Fitting a nanobody to a mixed surface on LexA

How does a binder grip a surface where greasy side chains sit among charges and exposed backbone? Covering hydrocarbon is generally rewarding, but a polar group stripped of its water needs a new partner. That is the problem posed by this site on LexA, the SOS regulatory protein, here from Actinomycetes. All the structures are computed, and the effect of each change is inferred from how a model rates the interface, not from measurement.

The target is: MAPSPPAERQQPFLTAEENFEEALTLPASLVGHGDFFTLRVRGDSMIEAAICDGDIVVVRRQPTADNGAIVAAMLDGEATVKVLQVTDGHVRLLPRNPHYPPVDADDATILGLVVSILRRLR

The starting nanobody is: QVQLVESGGGLVQAGDSLTLSCAASGRTFSIKAMGWFRQHPGKEREFVASIVLSTSITYYADSVKGRFTISRDDVKNMVYLQMNSLKPEDTAVYYCAASLKNYGVDKPETYAYWGQGTQVTVSS

Folding the sequences together gives this model.
């Protein structure tokens, strides 16, 4: 059940245009400055934060964020989007869906801060 | 319980390259991240680069992105800082540091263990 090596597939990239389905060019006026990459959301653990299955989140690469911020994190070889909680040096990742429990995440790596959400409307 | 020893510092000219090494010994199995910090005369230590060991994810200060590369050798418990295109403003004492935590790896207060520092001087 272990995922593919995430570092190779999860390398942050907001890249020069390759006309690939995952490549996006976003203006600095919309996302601000920094190193960015995108992730596609799977599942509904953040539905109460209005982040839905199929959304693309834009992540500013950074090792820390404020408590209560929505972050992308790597835990157990998988990327996930959750609310960051750091209390007394302990890291937890909080869903925004009451059907999912908080996750103890001292071993997580914070990939960055979610700064924007892109949703294709049909 | 972890000892860190830096090496590779010295005097170089602007535009040169230099590789710093950091050897870790002791209870190294507990180390979750390694970092490089530097201290300019009269200033506080500033973050240079870090690597989270479980994922190999790296972070860099804006001032060194594209010029410096952090890497590691798991077998030898070594961490390296490759410094290319050195500038006089890179002149500083460089410190290797080790963290028992994965979070906050760009902050010096996250790091429990520190080396003695190695001087890098870049002349114009």
């Amino acid at each position: 059940m272990a995922p593919s090596p995430p570092a190779e597939r999860q390398q942050p990239f907001l890249t020069a245009e390759e006309n690939f389905e995952e490549a996006l060019t976003l203006p600095a006026s919309l996302v601000g400055h920094g190193d960015f990459f995108t992730l596609r959301v799977r599942g509904d653990s953040m539905i109460e934060a209005a982040i839905c299955d199929g959304d693309i989140v834009v992540v500013r690469r950074q090792p820390t964020a404020d408590n209560g911020a929505i972050v992308a994190a790597m835990l157990d070889g998988e990327a996930t989007v959750k609310v960051l909680q750091v209390t007394d040096g302990h890291v937890r990742l909080l869903p925004r869906n009451p059907h999912y429990p908080p996750v103890d995440a001292d071993d997580a790596t914070i990939l960055g801060l979610v700064v924007s959400i892109l949703r294709r409307l049909r | 319980q972890v000892q860190l020893v830096e090496s590779g510092g010295g005097l170089v000219q602007a535009g040169d390259s230099l590789t710093l090494s950091c050897a870790a010994s002791g209870r190294t199995f507990s180390i979750k991240a390694m970092g490089w910090f530097r201290q300019h005369p009269g200033k506080e230590r500033e973050f240079v680069a870090s690597i989270v060991l479980s994922t190999s994810i790296t972070y860099y200060a804006d001032s060194v992105k594209g010029r410096f590369t952090i890497s590691r050798d798991d077998v030898k418990n070594m961490v390296y800082l490759q410094m290319n295109s050195l500038k006089p403003e890179d002149t500083a004492v460089y410190y290797c540091a080790a963290s028992l935590k994965n979070y906050g790896v760009d902050k010096p207060e996250t790091y429990a263990y520190w080396g003695q520092g190695t001087q890098v001087t870049v002349s114009s």

Numbering runs sequentially along each chain, without an antibody scheme. The target offers hydrophobic strand residues such as V86, V91 and L111, a strand threonine, T109, and loops carrying P63 and the acidic D35 and D107. The nanobody meets them mainly with its CDR2 and CDR3 loops, and its K32 and K65 form salt bridges to target D107 and D35 respectively. This is our first working design, and every change is made to the binder.

We begin with S54F in CDR2, plus N102G and Y103R in CDR3. Predicted binding is reduced. Originally, S54 grazes target T109, N102 hydrogen-bonds to the backbone of target D107, and Y103 lies against target V86 and V91. An arginine seems a poor partner for valines, but the model cannot place this variant reliably, and three changes share the blame.

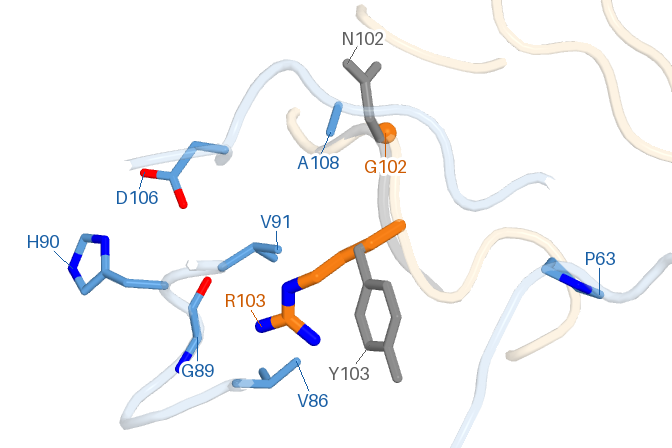
Y103R and N102G are laid onto the earlier pose near target P63, V86 and V91, with old side chains gray, new ones orange and target residues blue. Each close-up shows one of several predicted models, with close polar atoms joined by dashes; the discussion ignores those that don't recur across predictions.

The next design combines L53P, T55V and I57S in CDR2, and scores below the working design. L53 has no lasting contact and T55 only brushes target M74 and T109, whereas I57 rests on target T109 and L111. Serine would give up hydrophobic cover and proline could bend the loop, though no dependable structure emerges to confirm either.

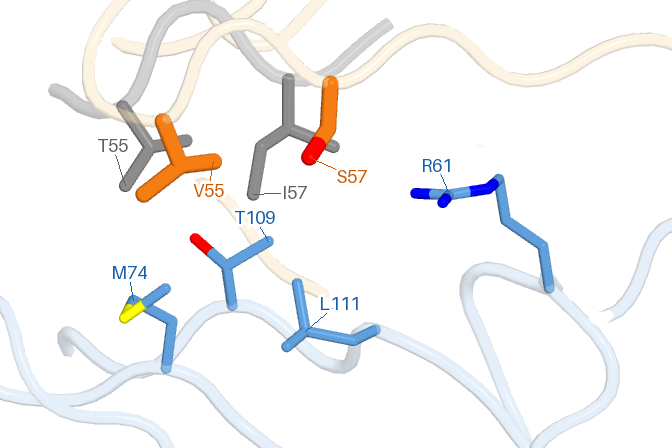
T55V and I57S are shown with target M74, T109 and L111.

V52Q, also in CDR2, is predicted to be harmful. The valine sits against target T109. A longer, polar glutamine may fit badly there, but its binding mode is unresolved.

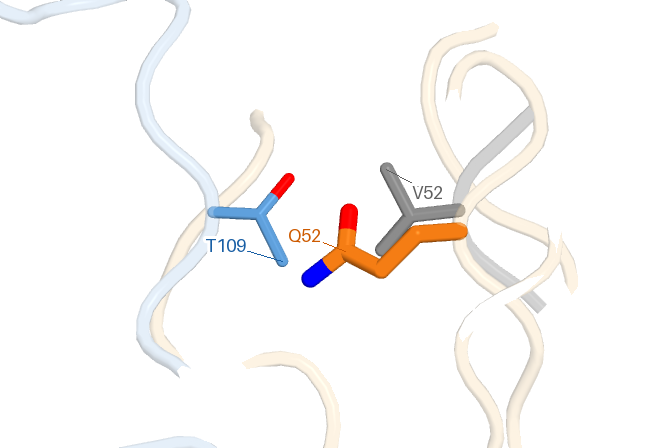
V52Q is shown beside target T109.

With T58M in CDR2 and N102K, predicted binding falls. T58 makes no regular contact, so the obvious thing at risk is N102's bond to the backbone of target D107. Lysine might seem a natural partner for an aspartate, yet the model finds no convincing arrangement for this design.

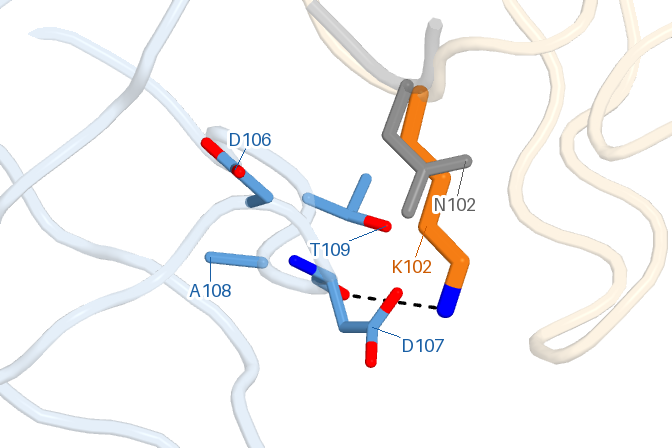
N102K is shown with target D106, D107, A108 and T109.

T55K alone scores below the working design. The threonine only skims target M74 and T109, and the lysine variant has no settled position, so the contacts leave this result unexplained.

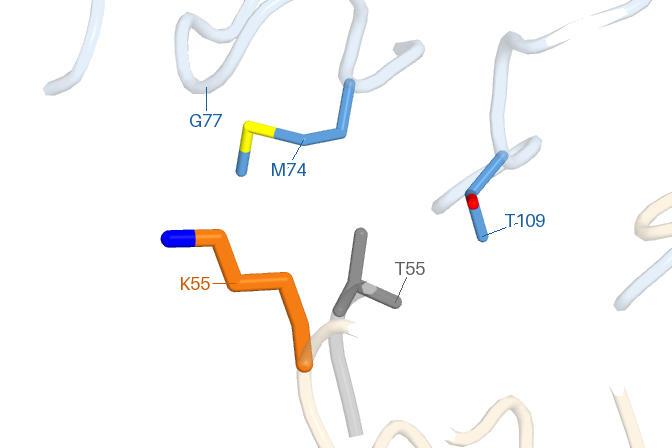
T55K is shown near target M74, G77 and T109.

Now take Y59W in CDR2. Predicted binding is greatly improved. The tyrosine lies on target Q62 and P63 and hydrogen-bonds to the backbone of target I110. Tryptophan gives up that bond, keeps both packing partners and also reaches target R61 and L111. Its broader ring system apparently earns more by covering surface than the hydroxyl did by bonding. We carry W59 forward. In this new working design, Y103 is also more fully engaged, touching target T64, L84, V86, V91 and I110 and hydrogen-bonding to the backbone of target A65.

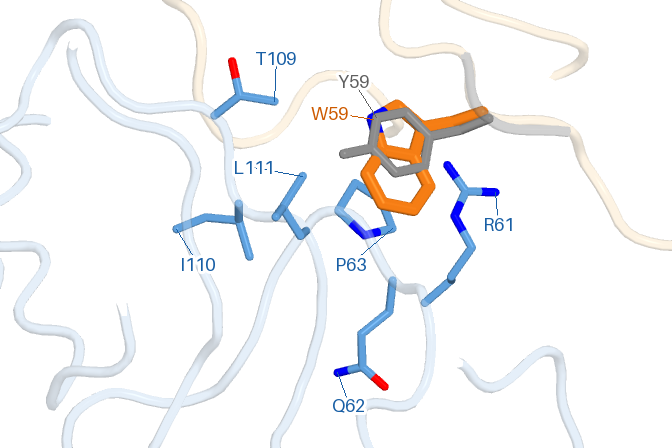
Y59W is shown with target R61, Q62, P63, I110 and L111.

Pairing N102K with Y103M is predicted to be very harmful. K102 keeps the bond to target D107's backbone and adds a salt bridge to its side chain, but binder K32 loses its own bridge to that aspartate. M103 holds only target V91 and I110. Binder G104 gains a backbone hydrogen bond with target P63, which evidently does not make up the difference.

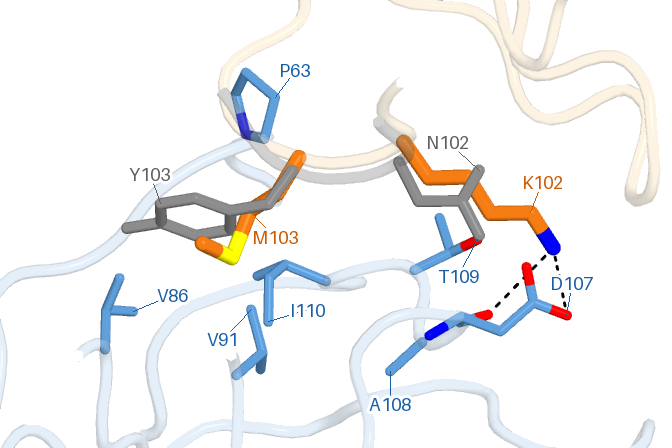
Y103M and N102K are shown with target V86, V91, D107 and I110.

I57T with Y103I scores far below the working design. T57 hardly reaches target T109, where isoleucine sat firmly. I103 retains just target V91 and I110 and cannot supply the tyrosine's hydrogen bond. The G104 bond to target P63 appears again, but both changed positions have lost packing, and either could be responsible.

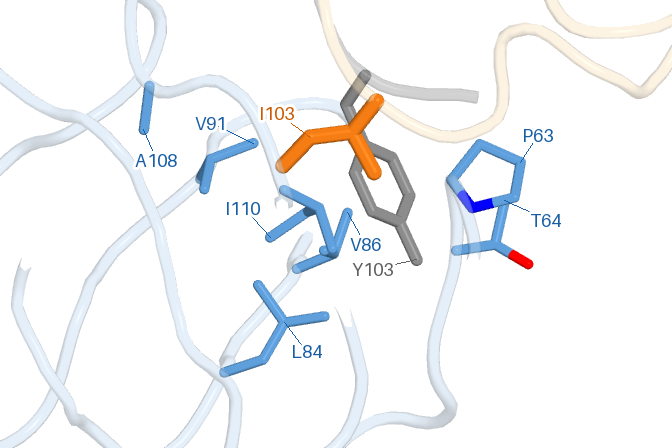
Y103I is shown among target T64, L84, V86, V91 and I110.

With I57M alone, predicted binding drops sharply. Methionine keeps isoleucine's contact with target T109 and adds L111, so the contacts do not account for the drop. Perhaps a long, flexible chain suits this spot less well than a compact, branched hydrocarbon.

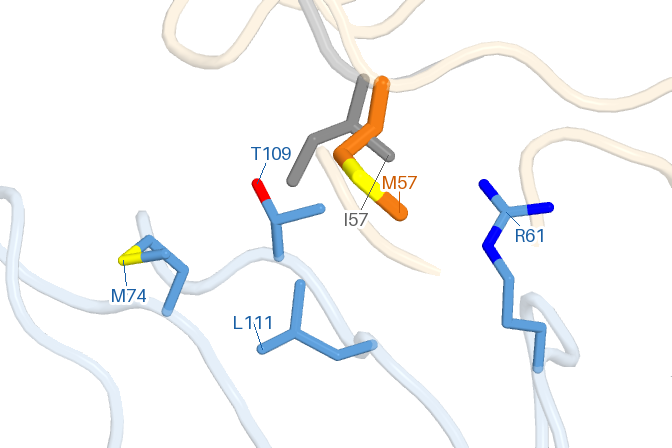
I57M is shown with target R61, M74, T109 and L111.

The combination of V52I, W59Y and Y103F is predicted to do substantial harm, and its placement is uncertain. It enlarges the valine beside target T109, removes the hydroxyl available to target A65, and undoes the tryptophan. That reversal alone should be costly, so we cannot judge the phenylalanine separately.

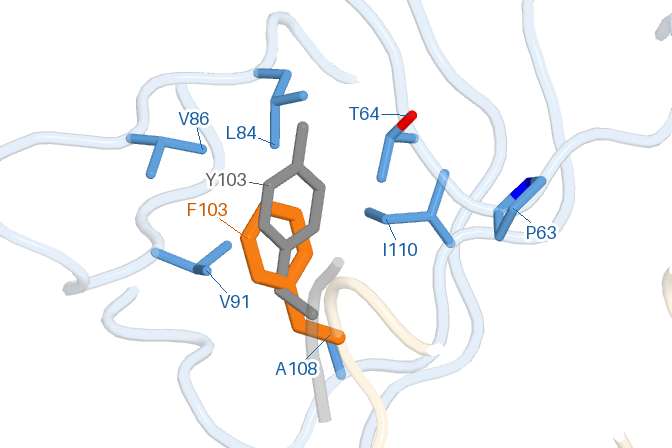
Y103F is shown among target T64, L84, V86, V91 and I110.

Y103A by itself greatly reduces predicted binding. Alanine merely grazes target V91, A108 and I110, leaving both the tyrosine's broad packing and its bond to target A65 behind. This side chain appears to be an anchor.

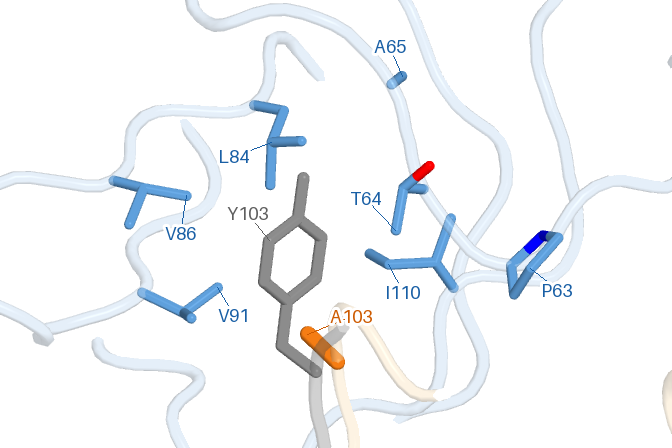
Y103A is shown with target A65, L84, V86, V91 and I110.

Next come T55N and, in CDR3, D106Q. Together they score above the working design. T55 by now hydrogen-bonds to target T109, and asparagine preserves that link. Q106 stays against target P63, as the binder's aspartate did, and adds a hydrogen bond to target T64, plausibly because the neutral amide reaches farther. Meanwhile, binder I57 picks up target M74 and V52 loses target T109. The credit cannot be divided, and both changes join the working design.

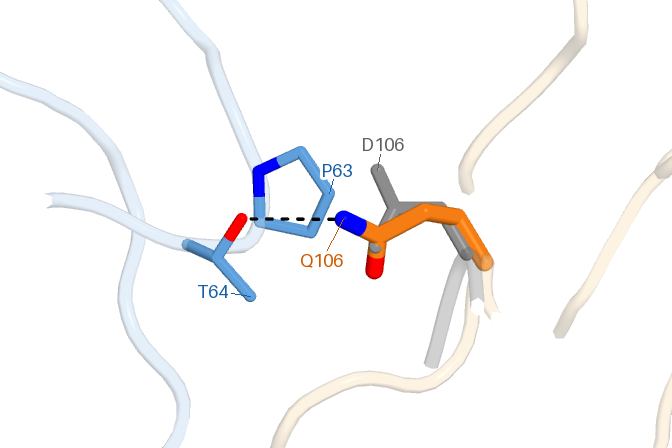
The binder's D106Q is shown beside target P63 and T64.

T58S with N102E leaves predicted binding much reduced. Position 58 now bonds to target R61 through its backbone, which serine does just as threonine does. E102 trades the bond to target D107's backbone for one to T109, and presses its negative charge close to D107. Repulsion is the likely culprit.

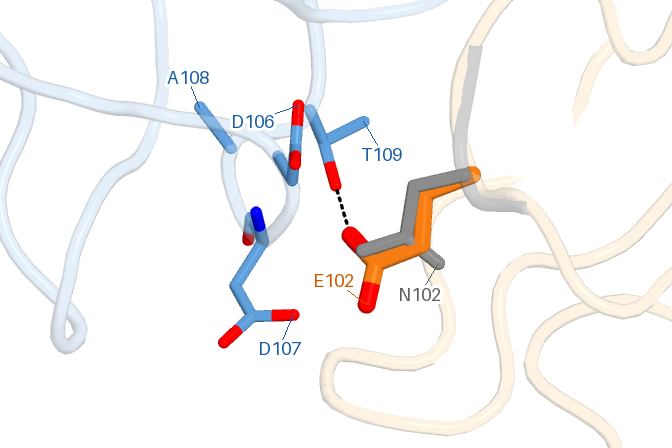
N102E is shown with target D106, D107, A108 and T109.

F29S in CDR1, together with I57V and N102L, is predicted to be helpful. Neither residue at 29 keeps contact with the target. V57 covers target T109 and L111, where isoleucine covered M74 and T109. L102 replaces the hydrogen bond to target D107 with simple packing, suggesting that this bond is dispensable. No change is isolated here, and all three are carried forward.

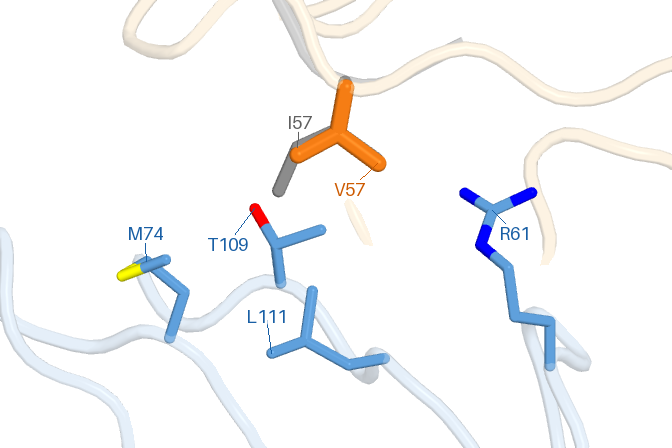
I57V is shown with target R61, M74, T109 and L111.

L102N with Y103K scores far below this working design, and the model offers no trustworthy complex. Leucine's packing on target D107 gives way to an asparagine that served in earlier designs. Suspicion therefore falls more on the lysine, which would bring a charge to the hydrophobic patch around target L84, V86 and V91.

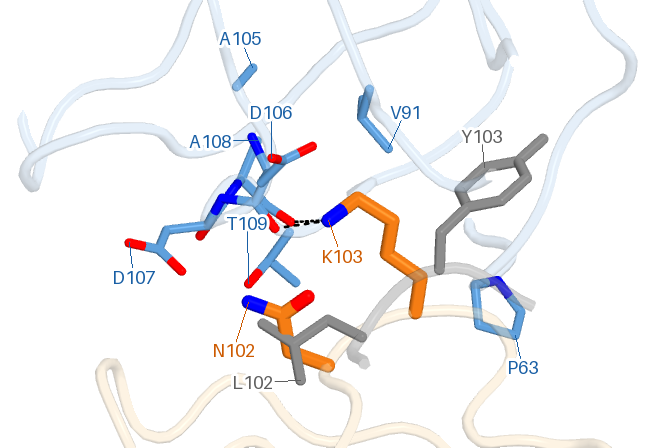
Y103K and L102N are shown near target P63, V91 and D107.

For L102Y with Q106M, predicted binding is severely reduced. The leucine against target D107 becomes a bulkier ring, and the glutamine on target P63 becomes a side chain unable to make the same bond to T64. With the docking in doubt, either explanation remains possible.

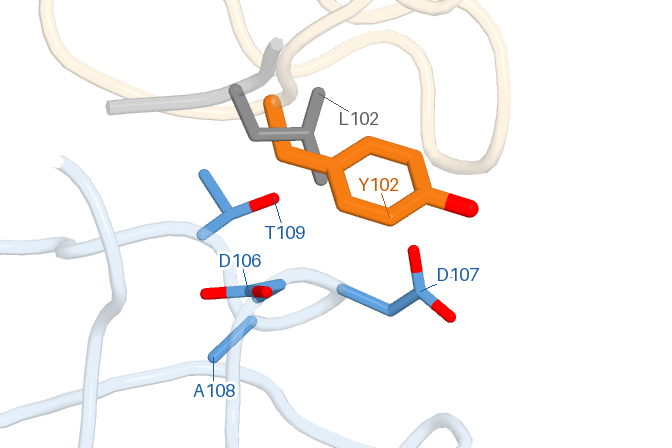
L102Y is laid onto the earlier pose near target D106, D107, A108 and T109.

N55D with Y103H is predicted to be strongly harmful. D55 keeps the hydrogen bond to target T109, although it adds a charge. Histidine still touches target T64, V86 and V91, but loses L84, I110 and the A65 bond. The smaller ring probably fills the space inadequately.

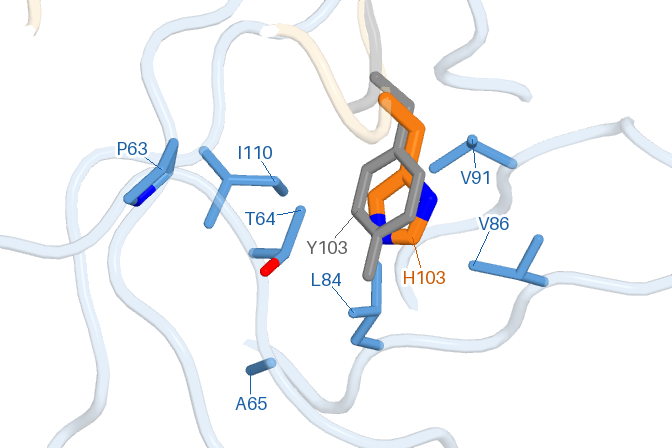
Y103H is shown among target T64, A65, L84, V86, V91 and I110.

Y103M, this time alone, scores far below the working design. Methionine preserves contact with target T64, L84, V91 and I110, missing V86 and the bond to A65. Hydrophobic character by itself seems insufficient: tyrosine provides both a flat ring and a polar tip.

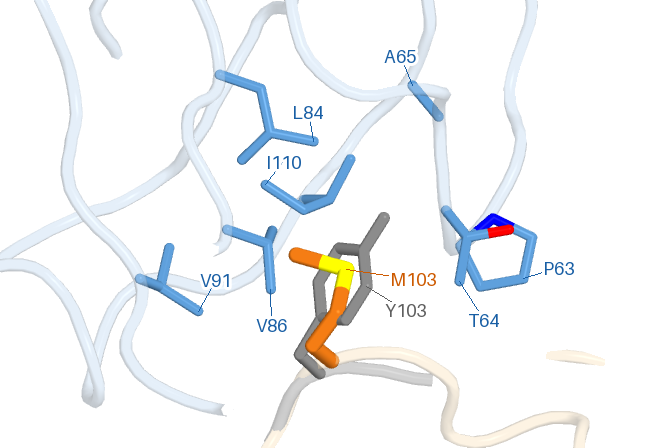
Y103M is shown among target T64, A65, L84, V86, V91 and I110.

The best design overall carries F29S, T55N, I57V, Y59W, N102L and D106Q. It scores far above the start, and its interface is modelled with confidence.

Its sequence is: QVQLVESGGGLVQAGDSLTLSCAASGRTSSIKAMGWFRQHPGKEREFVASIVLSNSVTWYADSVKGRFTISRDDVKNMVYLQMNSLKPEDTAVYYCAASLKLYGVQKPETYAYWGQGTQVTVSS

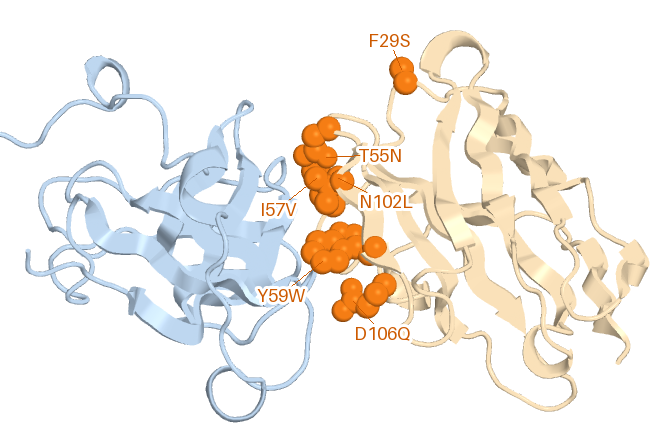
The whole final complex shows the target in pale blue, the binder in pale orange and the side chains that differ from the start as orange spheres.

So what does this target want? The predictions favor two aromatic anchors on the binder. One is tryptophan at 59, spread across target R61, Q62, P63 and L111. The other is tyrosine at 103, covering the patch around target L84, V86, V91 and I110 while bonding to the backbone of A65.

Around them, with less certainty because the changes came in groups, the predictions favor a compact, branched hydrophobic residue at 57 over target T109 and L111, leucine at 102 against target D107, and neutral amides at 55 and 106 bonding to target T109 and T64. The binder's K32 and K65 keep their salt bridges to target D107 and D35, and its backbone at 58 holds target R61.

The predictions argue against replacing either anchor, and against glutamine at 52, lysine at 55, methionine at 57 and, more tentatively, either charge at 102. An added contact is no guarantee of better predicted binding, so ask what each new side chain gives up as well as what it touches.